# Reading the interface between a minibinder and a VapC toxin

A tryptophan is the most distinctive residue of this site on a Deinococcus VapC family toxin, part of a type II toxin-antitoxin system. Around it, helices and loops present a mixture of nonpolar side chains, serines and glutamines. Nothing was measured in a laboratory: all structures and outcomes here were computed.

Target sequence: MIIALDTNILVDLWAATPQGQLNSSALSRLAASGHGFVVCGVVYAELHAVPTITKVALDQALLQMLISVDSSSTLKMWEETGRVHALICQRRRSAGAVSNRRPLADHLIGAHALCRTDALLTHNARDFSDFTTLNIICI

Starting minibinder, 73 residues: SKEEKEAAQIKGMNEAYAKLRQLFKEKKFKEAKEYKDRSLPEGKEALKDNAYLAAKFRTDYIAVYMNGLILSN

Predicted complex (target, then binder):
């Protein structure tokens, strides 16, 4: 399989949290089974916010972990992003929410994983539940 | 068992990683390399024919390097 990685999979790994140790074992088991890893453009952009990180250090870490960057976007990805965004906005309006500003980041991550990969590895399966056919590996 | 041997090897590597993390945080890269070469099973006999352990070493080594850089700030 080609498995998309959510941002916090890598952030927790590099921050050496208790969850990071579980992430290391899960990634290593998946790699040993012959699976590949990718990050989408949104995840790559979010990883630049890690304190003190440089592009050189980030690119080297991804390369040495055998993680590719897939910055491609398609009209279908944008359509799926928009579909999920509309569902969330409608639910927020029906619940009386006053703020309309939500980042699209999770919607783009989910749409990329659905349209261009075989699975999404994440800590937060609930955040992607509107992608009903997406194969979610939650750890 | 294979799983027990893997777990024991990983536990030993984790103890070495604690020192490596501190050396990276202090930017003592020469000392870190010397300690790594002395203290960790380089992709040698312990990693031969064990795809999980090889992947674990690759993943954990770069994570310790990134952790040292991140946590130092």
């Amino acid at each position: 399989m080609i498995i998309a990685l959510d941002t916090n999979i890598l952030v927790d790994l590099w921050a050496a949290t208790p969850q990071g140790q579980l992430n290391s074992s899960a990634l290593s088991r998946l790699a040993a089974s012959g699976h590949g890893f990718v990050v989408c453009g949104v995840v790559y952009a979010e990883l630049h916010a890690v304190p003190t990180i440089t592009k050189v250090a980030l690119d080297q870490a991804l390369l040495q972990m055998l993680i590719s960057v897939d910055s491609s976007s398609t009209l279908k990805m944008w359509e799926e992003t928009g579909r999920v965004h509309a569902l969330i906005c409608q639910r927020r309006r029906s619940a009386g929410a006053v703020s309309n500003r939500r980042p699209l980041a999770d919607h783009l991550i989910g749409a990329h994983a659905l349209c261009r990969t075989d699975a999404l590895l994440t800590h937060n399966a609930r955040d992607f539940s509107d992608f009903t056919t997406l194969n979610i590996i939650c750890i | 068992s294979k799983e027990e041997k893997e777990a024991a090897q990983i536990k030993g590597m984790n103890e070495a990683y604690a020192k490596l993390r501190q050396l990276f945080k202090e930017k003592k890269f020469k000392e870190a390399k010397e300690y790594k070469d002395r203290s960790l099973p380089e992709g040698k006999e312990a990693l031969k024919d064990n795809a999980y352990l090889a992947a674990k070493f690759r993943t954990d080594y770069i994570a310790v390097y990134m952790n040292g850089l991140i946590l130092s700030n």

The starting binder met the target through helix 3, with its M66 against that tryptophan, W14. Each variant was built on the best design so far, called the reference, and compared with it.

## 1. Positions 6 and 67

With E to L at position 6 and N to Y at position 67, the variant was predicted to perform worse than the reference. Binder position 6, in helix 1, had no steady contact either way. In helix 3, N67 had hydrogen-bonded to the backbone of target W14 and A15. Tyrosine rested against target A15 and A16, bonding to W14 only through its own backbone, and may have suited this polar edge less well.

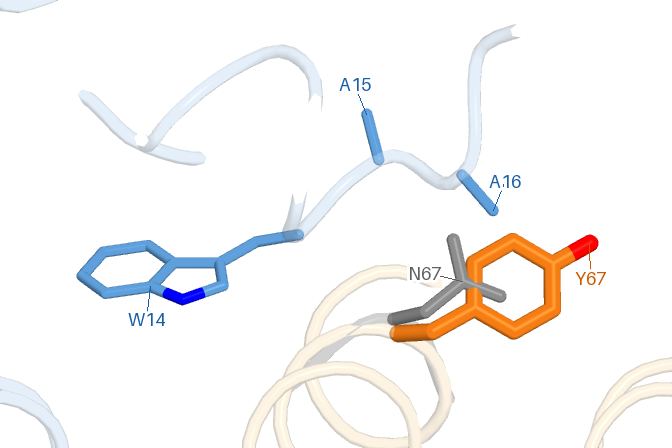
N to Y at position 67, with the old side chain gray, the new one orange, and target W14, A15 and A16 blue. Each close-up shows one of several predicted models, with close polar atoms joined by dashes; the description keeps to bonds found in a majority of the models.

## 2. Positions 59 and 62

With T to I at position 59 and I to V at position 62 in place, predicted binding rose. Binder T59 had touched target L13 and S24, whereas isoleucine reached L13, L27, S28 and M65. One helical turn along, valine kept the contacts with target A61, Q64 and M65. Replacing a hydroxyl with hydrocarbon plausibly suited the largely nonpolar patch, though neither substitution was tested alone. Both were carried forward.

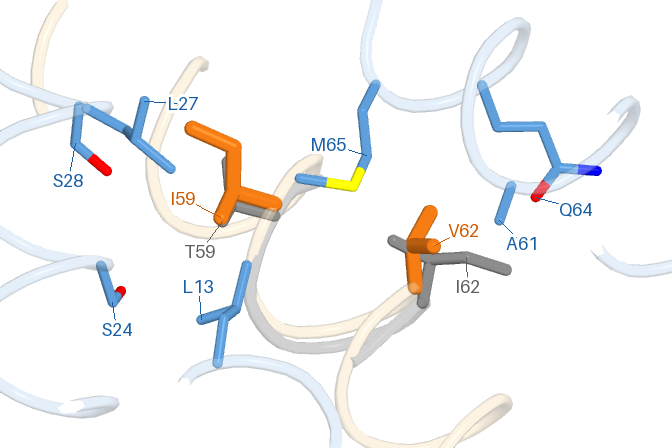
T to I at position 59 and I to V at position 62, among target L13, L27, A61 and M65.

## 3. Positions 12 and 67

The variant with G to S at position 12 and N to R at position 67 was predicted to gain a great deal of affinity. Binder position 12, in helix 1, made no steady contact before or after. Arginine kept the hydrogen bond to the target's A15 backbone, lost the one to W14, and lay against A15 and A16. Meanwhile, in binder helix 2, K36 gained a hydrogen bond to target Q64, and D37 bonded to Q60 and Q64. This second polar foothold may explain the gain, which cannot be assigned to either substitution. Both entered the reference.

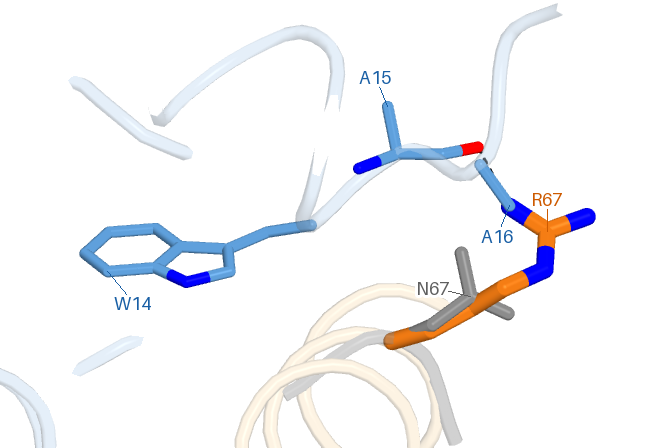
N to R at position 67, beside target W14, A15 and A16.

## 4. Positions 51 and 69

Changing A to L at position 51 and L to I at position 69 hurt predicted binding badly. Leucine at 51 touched target A32, as alanine had. At the other end of helix 3, isoleucine kept the backbone hydrogen bond to target T52 but lost contact with I53, perhaps because it branches closer to the main chain. The helix 2 hydrogen bonds also disappeared.

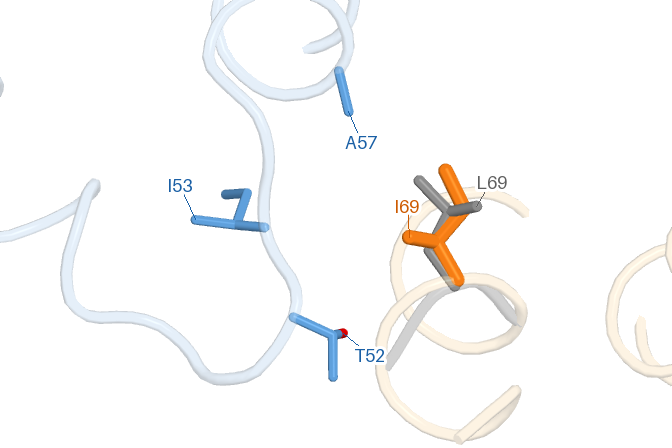
L to I at position 69, near target T52, I53 and A57.

## 5. Positions 58 and 60

For R to K at position 58 and D to N at position 60, the computed verdict was an impaired binder. Lysine retained arginine's contacts with target M65 and L66 and added Q64, while asparagine still hydrogen-bonded to target S24. The contacts did not explain the decline.

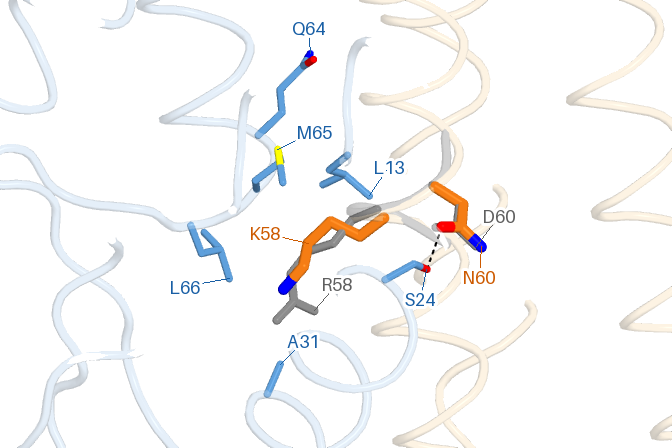
R to K at position 58 and D to N at position 60, with target S24, Q64, M65 and L66.

## 6. Positions 56 and 62

The variant with K to Y at position 56 and V to I at position 62 showed much poorer predicted binding. Lysine had only grazed target S24 and S28; tyrosine settled against both and S25, with a backbone hydrogen bond to S28. Isoleucine kept valine's partners. However, binder I59 left target M65, and hydrogen bonds to target Q60 and T52 were lost. The added bulk may have disturbed how helix 3 sat.

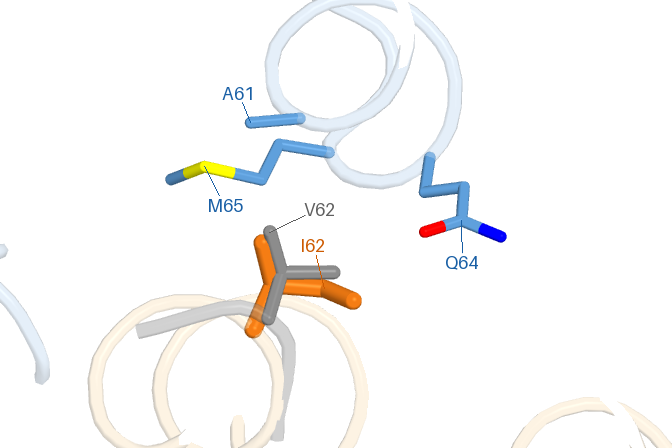
V to I at position 62, beside target A61, Q64 and M65.

## 7. Positions 37 and 58

The form with D to E at position 37 and R to K at position 58 was predicted to perform far worse than the reference. Glutamate lost aspartate's hydrogen bonds to target Q60 and Q64, and lysine scarcely reached target L66. Binder K36 and L40 also parted from target Q64. Both substitutions preserved charge, suggesting that side-chain length and shape mattered here.

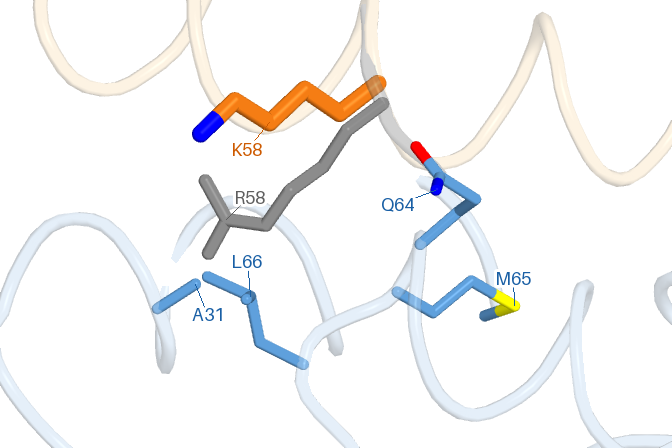
R to K at position 58, near target Q64, M65 and L66.

## 8. Positions 56 and 63

With K to G at position 56 and A to E at position 63, predicted binding fell sharply. The variant could not be placed reliably on the target, so its contacts were unknown. Binder A63 had rested against target L13, where a larger, charged group would probably be hard to bury. Glycine could also have destabilized helix 3.

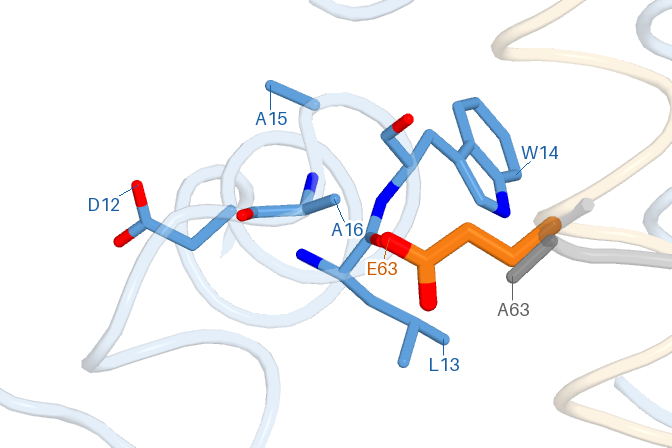
A to E at position 63, with the variant overlaid on the reference's pose near target L13, W14 and A15.

## 9. Positions 33 and 56

The variant with K to Q at position 33 and K to L at position 56 was expected to lose affinity. Binder position 33, in helix 2, gave up a faint contact with target Q60. Leucine gained packing and a backbone hydrogen bond at target S28, but binder D37, I59 and L69 lost target Q60, M65 and I53, respectively. As with tyrosine, closer contact at 56 may have come at a cost elsewhere.

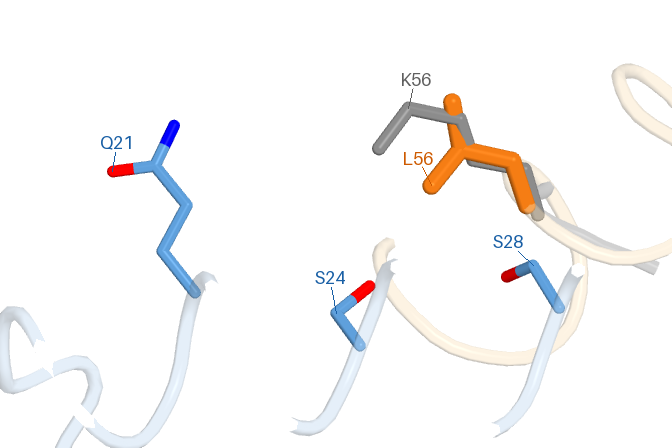
K to L at position 56, near target Q21, S24 and S28.

## 10. Positions 37 and 69

Substituting D to T at position 37 and L to Y at position 69 hurt modelled binding. Threonine held neither target glutamine. Tyrosine exchanged target T52 and I53 for a hydrogen bond to T54 and contact with A57, while binder I70 lost target W14. The new contacts apparently did not make up for the old.

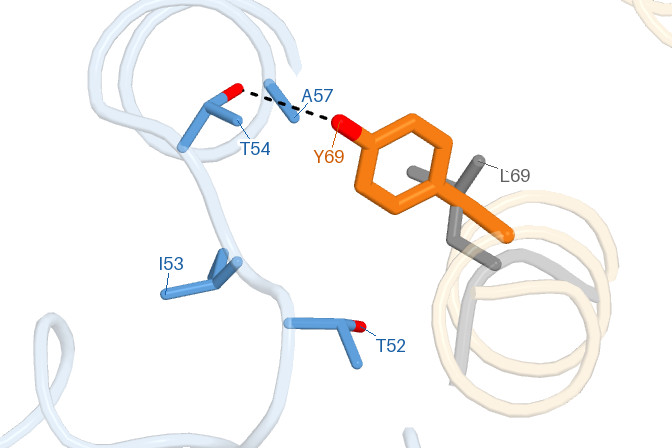
L to Y at position 69, with target T52, I53, T54 and A57.

## 11. Positions 58 and 62

For R to Q at position 58 and V to Y at position 62, the prediction was a weaker binder. Glutamine left target M65 and L66 and bonded to the Q64 backbone. Tyrosine also lost target M65 and reached Q60. Both now lay beside the glutamines used by binder helix 2, whose hydrogen bonds vanished, possibly through crowding.

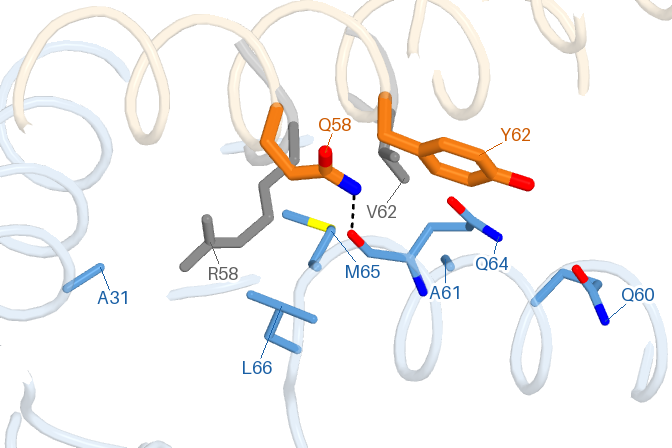
R to Q at position 58 and V to Y at position 62, among target Q60, Q64, M65 and L66.

## 12. Positions 59 and 70

The variant with I to F at position 59 and I to L at position 70 showed essentially unchanged predicted binding. Phenylalanine kept target L27 and M65, lost L13, and reached the target's S28 and F37. Leucine traded target W14 for I53 while retaining V50 and T52. Both patches seemed to accept another hydrophobic shape, but the reference stayed.

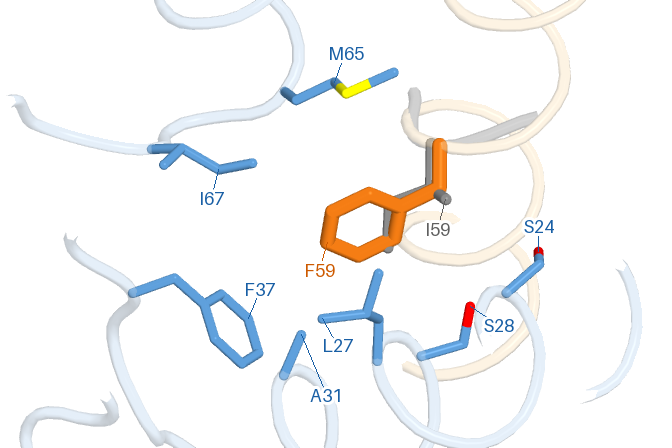
I to F at position 59, among target L27, S28, F37 and M65.

## 13. Positions 52 and 67

The form with Y to M at position 52 and R to H at position 67 was predicted to perform on a par with the reference. Methionine covered target S28 and R29, as tyrosine had, and added A32. Histidine lay against target W14, A15 and A16 without arginine's hydrogen bond, suggesting that bond was dispensable in this pairing. Neither substitution was kept.

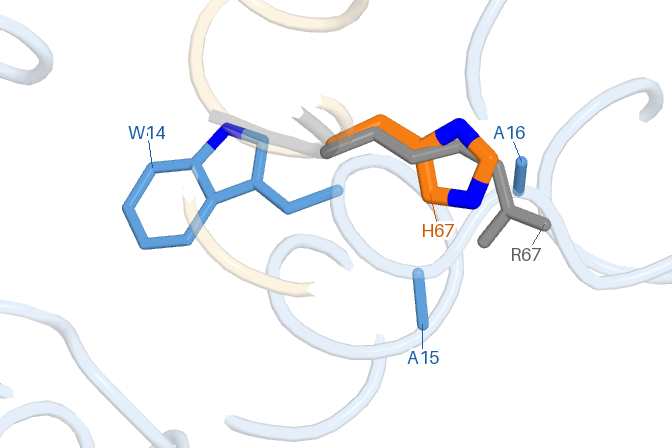
R to H at position 67, beside target W14, A15 and A16.

## 14. Positions 36 and 62

With K to N at position 36 and V to M at position 62, computed binding fell. Methionine kept valine's partners, but the shorter asparagine lost lysine's hydrogen bond to target Q64 and only brushed Q60. Binder D37 lost its bond to Q64 too, so a looser hold on that glutamine was a plausible cause.

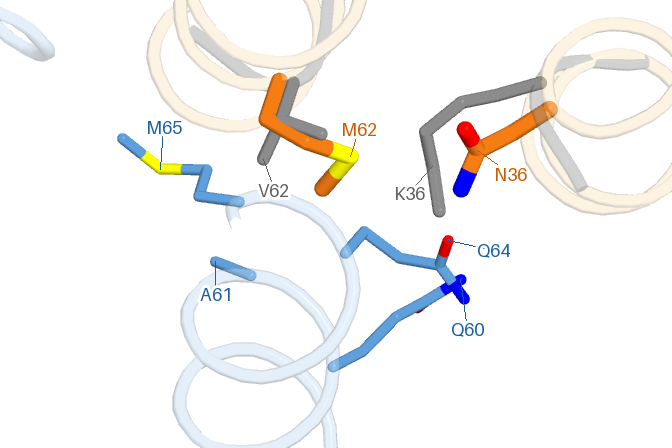
K to N at position 36 and V to M at position 62, with target Q60, A61, Q64 and M65.

## 15. Positions 52 and 63

The variant with Y to K at position 52 and A to G at position 63 was predicted to lose affinity. Lysine abandoned target S28 and R29, perhaps repelled by the arginine, and hardly reached A32. Glycine, lacking alanine's methyl group, lost target L13. Binder A51 and A55 also lost their original contacts.

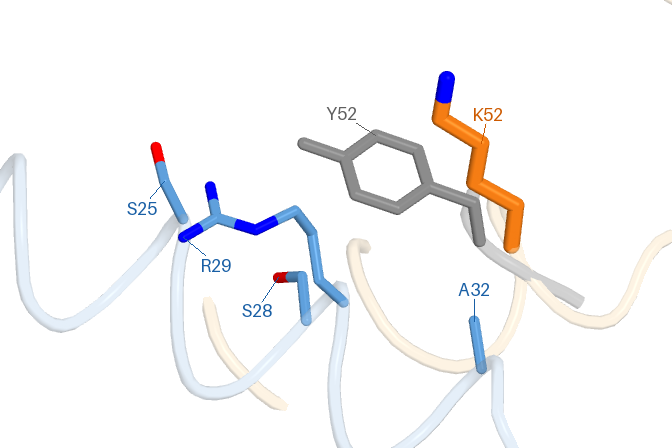
Y to K at position 52, near target S25, S28, R29 and A32.

## 16. Positions 66 and 70

Changing M to L at position 66 and I to L at position 70 was about neutral for predicted binding. Binder position 66 kept target W14 and I53 and swapped A61 for A57, while position 70 again traded W14 for I53. Binder D37 lost its hydrogen bonds without an evident penalty, a caution against blaming earlier declines on those bonds alone. The reference was retained.

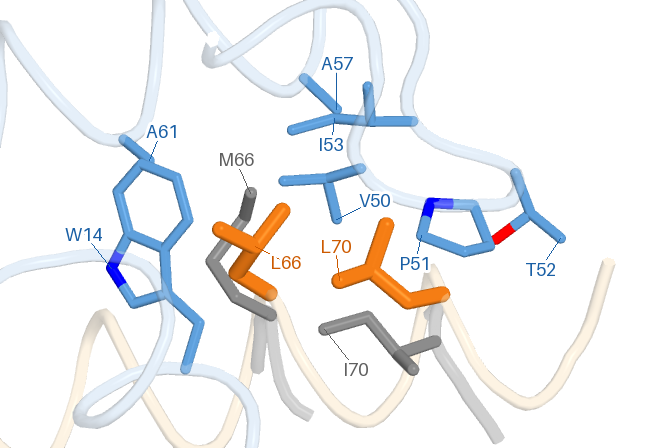
M to L at position 66 and I to L at position 70, among target W14, V50, I53 and A57.

## The final design

The best design was variant 3, predicted to bind far better than the start. It carried G to S at position 12, T to I at position 59, I to V at position 62 and N to R at position 67.

Final sequence: SKEEKEAAQIKSMNEAYAKLRQLFKEKKFKEAKEYKDRSLPEGKEALKDNAYLAAKFRIDYVAVYMRGLILSN

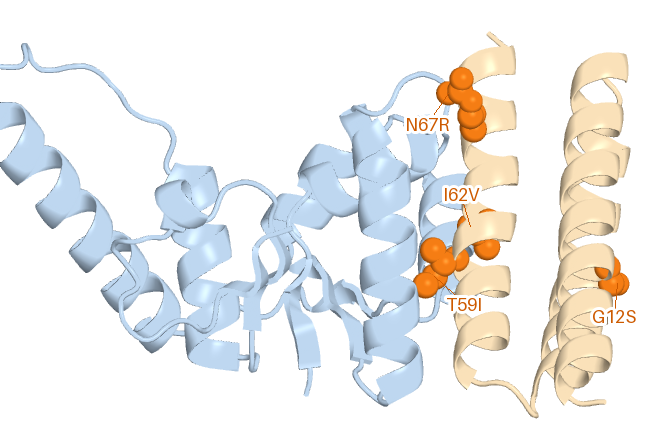
The final complex, with the target pale blue, the binder pale orange, and side chains that differ from the start as orange spheres.

## What this target wants

Because substitutions came in pairs, preferences at single positions remain inferences. The predictions favored a nonpolar face on binder helix 3: I59 against target L13, L27 and M65, compact V62 against A61 and M65, and small A63 against L13. Binder M66, L69 and I70 covered the target's W14 and the loop from V50 to I53. Phenylalanine at 59 and leucine at 66 and 70 were tolerated.

Around that face, the predictions favored binder K36 and D37 hydrogen-bonding to the target's glutamines, R58 lying along target M65 and L66, and D60 bonding to target S24. Binder position 52 accepted tyrosine or methionine, and position 67 arginine or histidine.

They disfavored variants with larger residues at binder position 62, glutamate or glycine at 63, lysine at 52, or replacements for K56, R58 or L69. Even conservative substitutions accompanied large predicted losses, so a new contact is best weighed against what changes across the rest of the interface.